Reading a minibinder interface with truncated hemoglobin GlbO

A phenylalanine on a helix of GlbO, a bacterial group 2 truncated hemoglobin, lies where a loop and a helix of our 69-residue minibinder come together on the target. Every structure and binding change described here comes from a computational prediction and has not been measured.

Target sequence: MGEDGPVGTPETFYDAVGGEETFRRIVGRFYEEVAKDEMLRALYPEEDLGPAEDRLRLFLMQYWGGPHTYSEQRGHPRLRMRHAPFVIGPLQRDAWLRCMRIAVDEAGIAEPYRTQLWEYLEMAANSMLNSFV

Starting binder: ERERERERERERARRFRRRLLRRMLPPPGEFDAHAPEGETEDERMDRWLFHLVAAYFGEEVADAFMATL

Here is the predicted structure of the unmutated complex.
């Protein structure tokens, strides 16, 4: 038995839900849905979603108590890049959440962990709005 | 008139976002390995927001997003 924490974090949330395999399943399924949604896909500049999938997987793994790979790989200040016009409004948020809801529901995550993860992802999506129409 | 409406909308958005970010911040040290010296709470929340958008949509999108704030 590892160190105990509050509900949802026995040693880590990451371990409790099945570690890297679970996050691979969630993020992989999510990006399968993203690839099919033309509005949401347009927000991703990459021709190949593989790097985006890796990035989100590592971020979530670290956030929920897994390896710190995300932070180690992203230790440099981001150079200013050429910008395209960019909007995240309620339509983009809703599409993102729809895709993620499918992924989370299909991942086989036990309660209360599934609800805790979903609530976080919902807050994250709402925090990224830069358009309100 | 429209400029004032856009300013109020932006302010509401900033307050709402800050409330959510405060609930979402990871424990100290989890994403702070490269935090600048003297970082304020607001700057830490902005850096966290960049990581969040970059994780969800990529760094090019995150740079563009942060430029709108």
């Amino acid at each position: 038995m590892g160190e105990d924490g509050p509900v949802g974090t026995p040693e880590t949330f990451y371990d409790a839900v099945g570690g890297e395999e679970t996050f691979r399943r969630i993020v992989g399924r999510f990006y399968e849905e993203v690839a099919k949604d033309e509005m949401l896909r347009a927000l991703y500049p990459e021709e190949d979603l593989g790097p985006a999938e890796d990035r989100l997987r590592l971020f979530l793994m670290q956030y929920w108590g897994g390896p710190h790979t995300y932070s180690e790989q992203r230790g440099h200040p981001r150079l200013r890049m050429r910008h395209a016009p960019f909007v995240i409004g309620p339509l983009q948020r809703d599409a993102w959440l729809r895709c993620m809801r499918i992924a989370v529901d299909e991942a086989g995550i036990a309660e209360p962990y599934r609800t805790q993860l979903w609530e976080y992802l919902e807050m994250a999506a709402n925090s990224m709005l830069n358009s309100f129409v | 008139e429209r400029e004032r409406e856009r300013e109020r909308e932006r302010e509401r958005a900033r307050r709402f976002r800050r409330r959510l970010l405060r609930r979402m911040l990871p424990p100290p040290g989890e994403f702070d390995a490269h935090a600048p010296e003297g970082e304020t709470e607001d700057e830490r929340m902005d850096r966290w927001l960049f990581h969040l958008v970059a994780a969800y949509f990529g760094e090019e999108v995150a740079d563009a997003f942060m430029a709108t704030l």

That phenylalanine is target F59. The binder's loop and second helix cover it and nearby target Y63, while the first helix runs along the target from M123 to F132 and the third lies against target F86. Each mutant is built on the best design so far, called the reference, and compared with it. Substitutions are always in the binder.

When introduced into the starting binder, A13L+H34D improves predicted binding. In the first helix, A13 reaches only target F132, whereas leucine also lies against target L129 and N130. In the loop, H34 touches target G75, but aspartate finds no steady partner. The larger nonpolar surface at position 13 is a plausible cause, though the two substitutions are not separated. Both enter the reference.

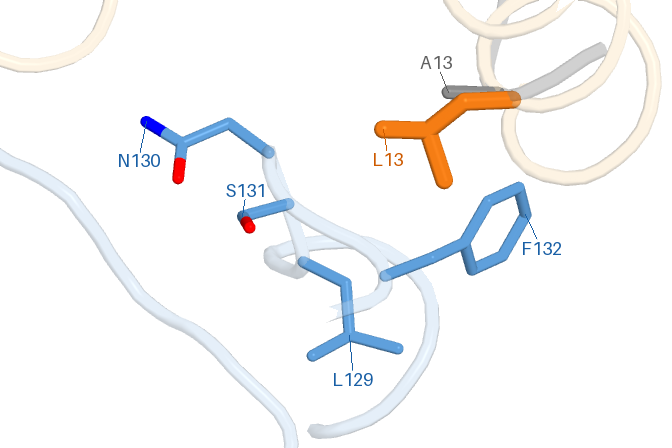
A13L beside target L129, N130, S131 and F132, with the old side chain gray, the new one orange and target residues blue. Here and below, any dashes link polar atoms that lie close in one sampled model; only those that persist from model to model count as bonds in the text.

Computed against the reference, L13V+F31Y+F50Y is negative for binding. The shorter valine loses target L129. In the loop, Y31 hydrogen-bonds to the backbone of target F59 and Y63 but gives up the contact phenylalanine makes with target Y70. Binder position 50 stays off the interface. Lost packing may outweigh the new hydrogen bonds, and the reference stands.

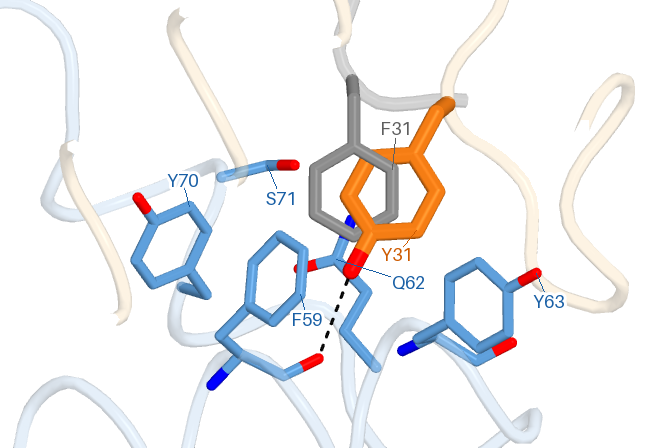
F31Y among target F59, Q62, Y63 and Y70.

Incorporating F31N+A55Y is predicted to reduce affinity sharply. Binder F31 nestles among target F59, Q62, Y63 and Y70, a largely aromatic patch that small, polar asparagine only grazes. In the second helix, tyrosine at 55 adds target L56 but loses a backbone hydrogen bond to target R55. Removing one ring and crowding in another could both contribute, and neither is kept.

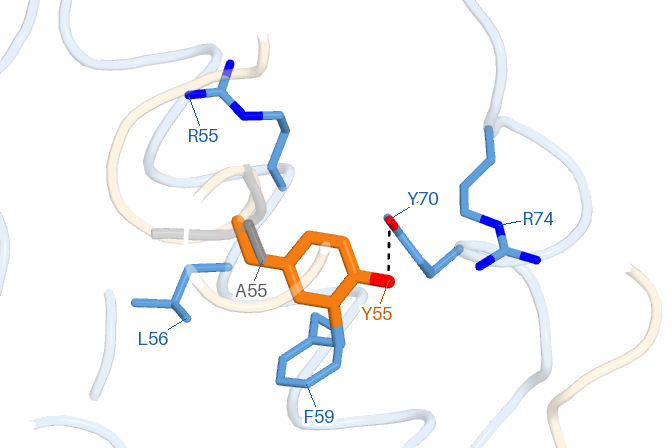
A55Y near target R55, L56, F59 and Y70.

With W48F, the binder is expected to hold the target more tightly. Either ring at this second-helix position rests on target F59 and Y63, so the differences lie elsewhere. Binder D34 gains a salt bridge to target R74 and binder H51 a hydrogen bond to target Y70, while some other contacts lapse. The smaller ring may let its neighbors settle more favorably. F48 is carried forward.

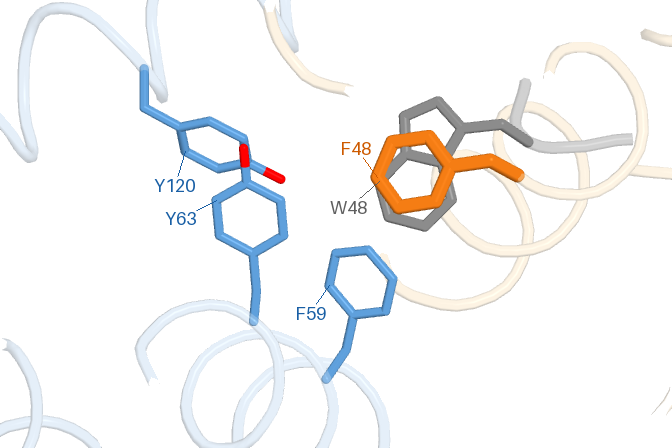
W48F beside target F59, Y63 and Y120.

Predicted affinity after R17N+Y56V is improved. In the first helix, N17 keeps a hydrogen bond to the backbone of target S127 but loses the one to L129. Near the end of the second helix, valine retains target W96 and M128 and a backbone hydrogen bond to target Y31, giving up target L56 and Y44. These losses do not explain a gain, but new third-helix contacts might, including a salt bridge from binder E59 to target R78. This mutant becomes the reference.

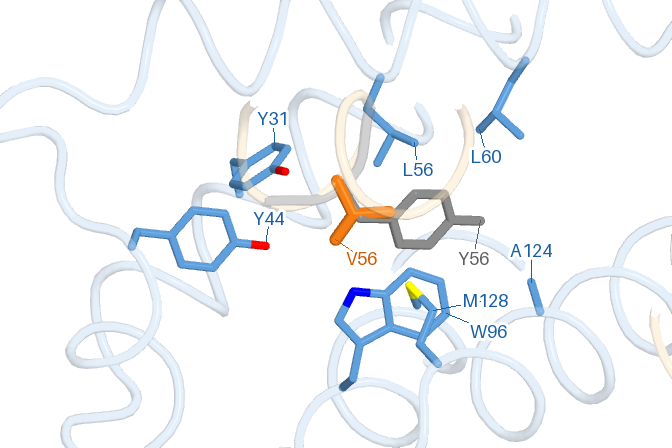
Y56V among target Y31, Y44, L56, W96 and M128.

If the binder acquires N17R+L52V+D63N, the modelled complex is more stable. The restored arginine again reaches the backbone of target L129. In the second helix, V52 keeps target M128 but lets go of F59 and A124, and in the third, position 63 goes from marginal contact to nothing steady. No single substitution can take the credit, and all three are carried forward.

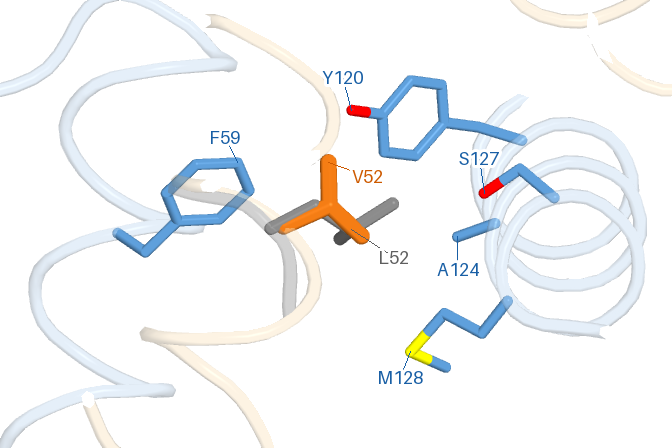
L52V near target F59, A124 and M128.

When introduced, E9Y+R12Y+E30S has little effect on predicted binding. Early in the first helix, Y9 still leans on target F132 but loses the hydrogen bond to its backbone, and Y12 leaves that residue. In the loop, serine drops the hydrogen bond from E30 to target H68. These contacts appear dispensable or compensated, and the reference is unchanged.

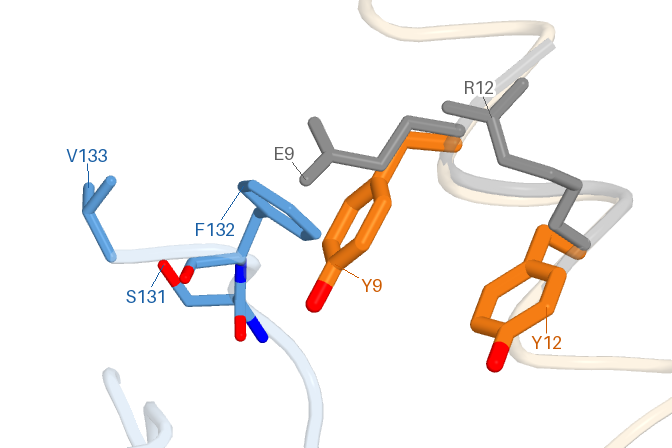
E9Y+R12Y beside target S131, F132 and V133.

The computed outcome of A35E+F65Y is negative for binding. Loop position 35 has no lasting target contact in either form. In the third helix, tyrosine keeps the partners of F65, adds target I88 and hydrogen-bonds to the backbone of target S127 and M128. These local gains do not explain the decline, although burying a hydroxyl can be costly. The mutant is set aside.

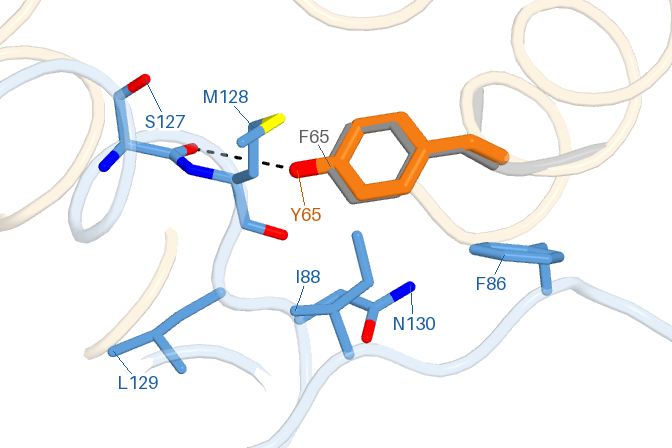
F65Y among target F86, I88, S127, M128 and N130.

Incorporating L13K+R23E+F31D is expected to reduce affinity greatly. Lysine at 13 keeps only target F132 from the stretch that leucine covers, while position 23 still touches target M123. Aspartate at 31 loses the whole patch around target F59 and Y63. As with the asparagine mutant, this suggests that a small polar group cannot replace the ring, though neither mutant isolates that position. The reference stays.

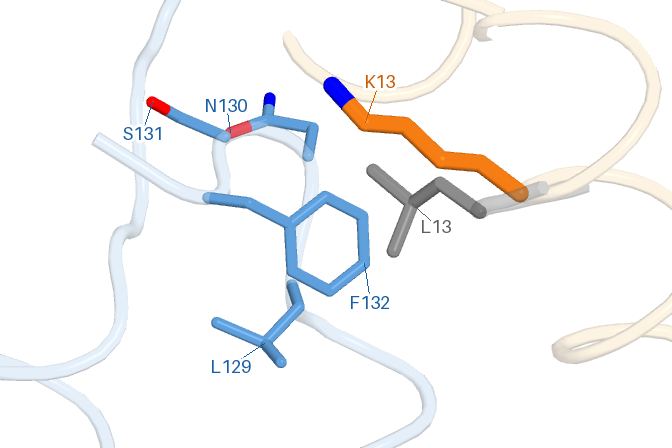
L13K beside target L129, N130, S131 and F132.

With H51F+V56F, the binder is predicted to hold the target more loosely. In the second helix, F51 lies against target Y70, R74 and G75, but a backbone hydrogen bond replaces the one from histidine's side chain to target Y70. Binder F56 adds target L56 and A124. The added bulk may shift the binder, since its E30 loses target H68 and its M24 loses target S127. Neither substitution is kept.

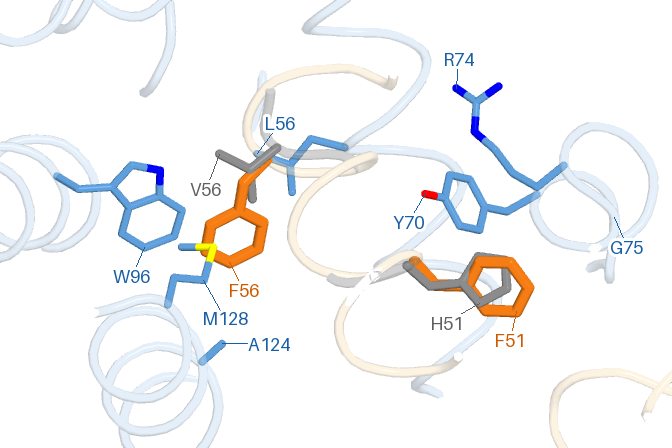
H51F+V56F near target L56, Y70, R74, W96 and M128.

Predicted affinity after E9L is essentially unchanged. Leucine still rests on target F132, but its side chain cannot hydrogen-bond to that residue's backbone. Because this substitution comes alone, it is cleaner evidence that the bond matters little. The reference retains E9.

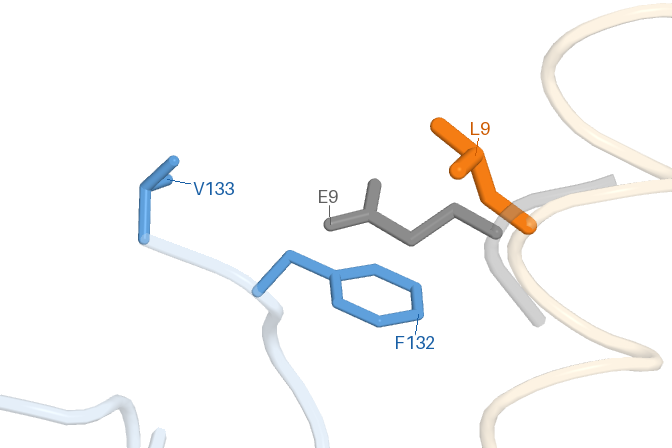
E9L beside target F132 and V133.

Should the binder acquire L20Y+A55V, the modelled complex is about as stable as before. In the first helix, tyrosine covers the same target residues as leucine: M123, N126 and S127. Valine at 55 keeps target F59 and adds L56 and Y70, while binder F48 loses target Y63. Gains and losses may cancel, and the pair is not adopted.

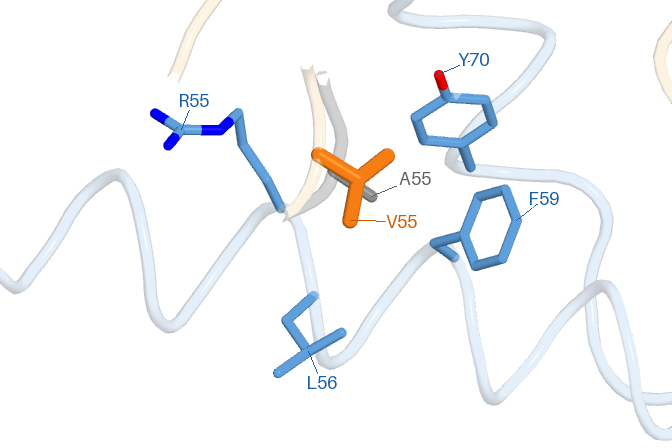
A55V near target R55, L56, F59 and Y70.

Introduced together, V52E+F65L leaves predicted binding about the same. Glutamate lies along target A124 and M128 and hydrogen-bonds to target S127, which may help accommodate its charge in mostly nonpolar surroundings. Leucine at 65 loses target M128 but remains a hydrophobic partner for target F86. The reference stands.

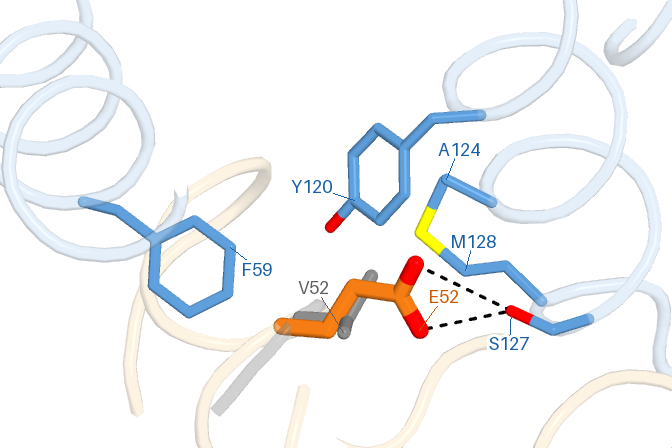
V52E among target F59, A124, S127 and M128.

Computed against the reference, P26K is strongly negative for binding. The loop proline rests on target Y63, whereas lysine offers it only a backbone hydrogen bond. The pose also changes: binder L25 moves onto target Y120 and A124, and distant binder E9 and L13 lose contacts near the target's C-terminus. Proline restricts the backbone, so it probably helps position the first helix as well as the loop. P26 stays.

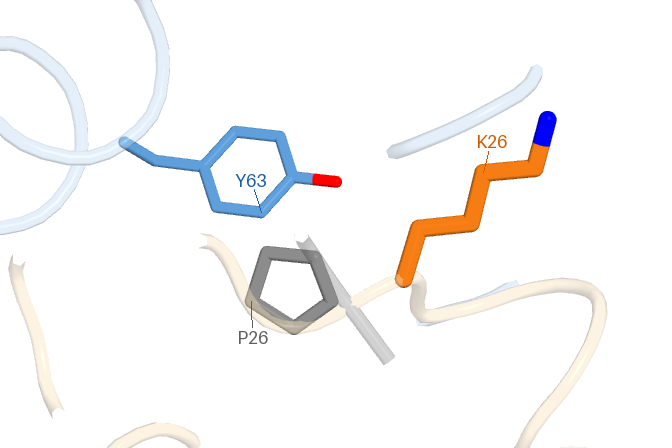
P26K beside target Y63, with the old binder laid onto the new pose.

Incorporating R12M+P26V+D34N is predicted to reduce affinity. Methionine at 12 only brushes target F132, valine at 26 loses target Y63, and neutral asparagine at 34 cannot keep the salt bridge to target R74. The result fits a role for the proline, but any of these losses could contribute. None is carried forward.

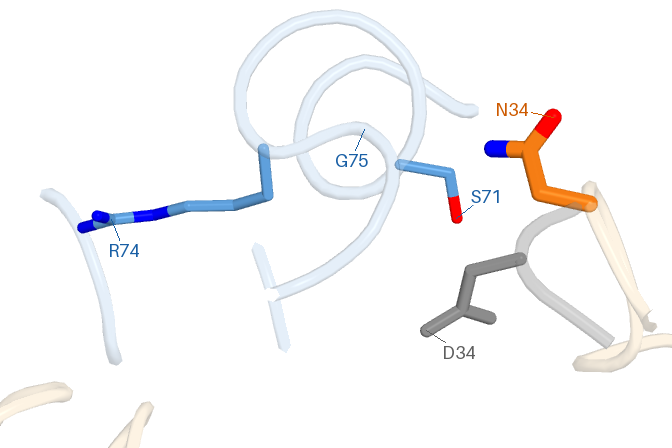
D34N near target S71, R74 and G75.

With L13Y+D34E+L69H, the binder is expected to bind more loosely. Tyrosine gains a hydrogen bond to the backbone of target N126 but loses target N130 and S131. Glutamate at 34 preserves the salt bridge to target R74 without aspartate's close packing, and the binder's last residue loses a faint contact with target N130. A poorer fit of the larger side chains is one reading, and the reference is retained.

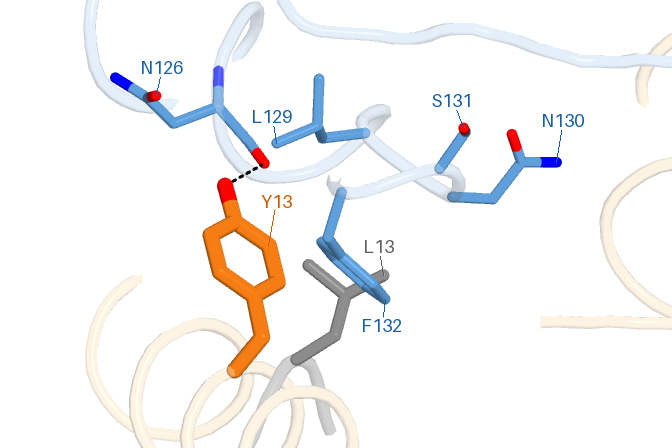
L13Y beside target N126, L129, N130, S131 and F132.

Computed affinity after E30M is about the same. This loop position trades its hydrogen bond to target H68 for packing against target Q62 and Y63 and a backbone hydrogen bond to Q62. The two arrangements seem to serve equally well, and E30 remains.

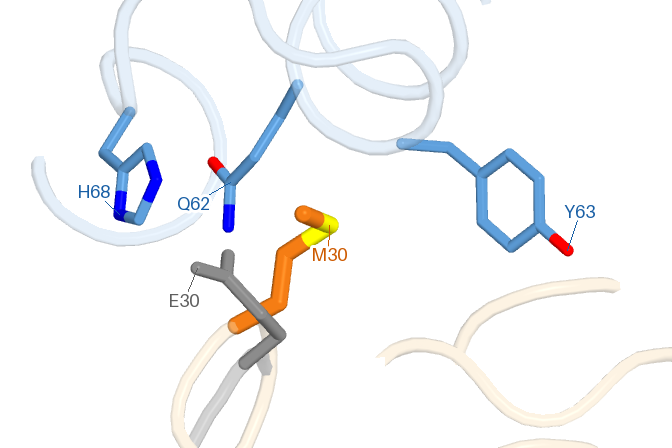
E30M near target Q62, Y63 and H68.

Assuming the binder acquires R23L, the complex is predicted to be about as stable as before. Both side chains lie on target M123 from the end of the first helix, which suggests that this contact uses arginine's hydrocarbon stem more than its charge. The reference keeps R23.

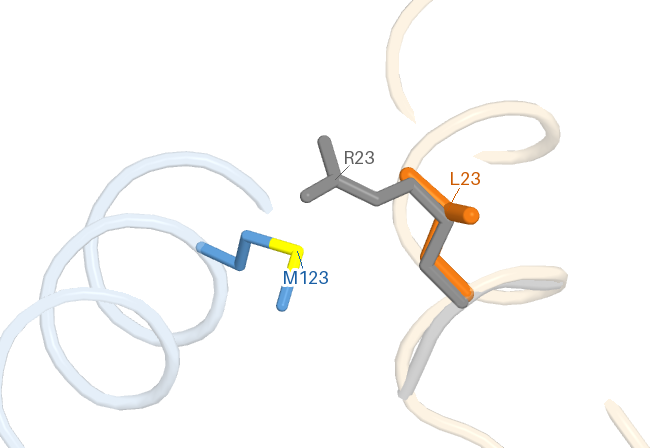
R23L beside target M123.

When introduced, A55M+A64T+F65T severely impairs predicted binding. Methionine at 55 keeps target F59 and adds L56. In the third helix, however, A64 loses its seat on target H83 and F65 its packing with target F86, M128 and N130, leaving both threonines skimming the surface. Loss of hydrophobic packing is a likely cause, though threonine's weaker helix preference or crowding at 55 may contribute. The mutant is set aside.

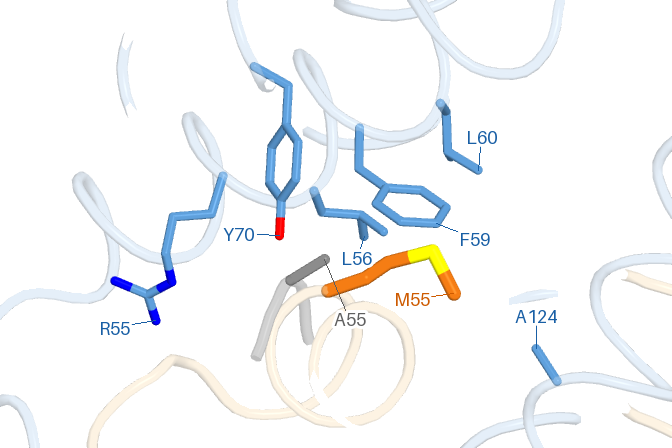
A55M among target R55, L56, F59 and Y70.

The best design in the series is the reference established by N17R+L52V+D63N. It differs from the start by A13L+H34D+W48F+L52V+Y56V+D63N, ranks far above it in predicted binding, and has a confidently modelled interface.

Final binder: ERERERERERERLRRFRRRLLRRMLPPPGEFDADAPEGETEDERMDRFLFHVVAAVFGEEVANAFMATL

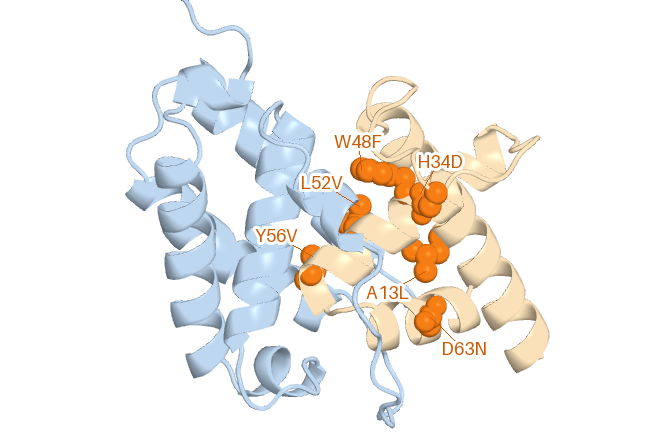
The whole final complex, with the target pale blue, the binder pale orange and side chains that differ from the start as orange spheres.

The predictions favor a binder that meets target F59 and Y63 with phenylalanines at 31 and 48 and a proline at 26. Single substitutions support the choices at 26 and 48, while the case for 31 rests on combined mutants. Along the target from S127 to F132, the favored design places leucine at 13 and arginine at 17. It surrounds target M128 with compact valines at 52, 53 and 56, covers target F86 with F57 and a sizable nonpolar residue at 65, and offers D34 and H51 as polar partners for target R74 and Y70.

Binder positions 9, 20, 23 and 30 appear more forgiving, and glutamate at 52 is tolerated alongside leucine at 65. The predictions argue against replacing P26 and, with the caution due to combined mutants, against small polar residues at 31 or 65, tyrosine at either, departures from leucine at 13, and large side chains at 55 or 56. Throughout, they favor side chains that fit their place over those that simply touch more of the target.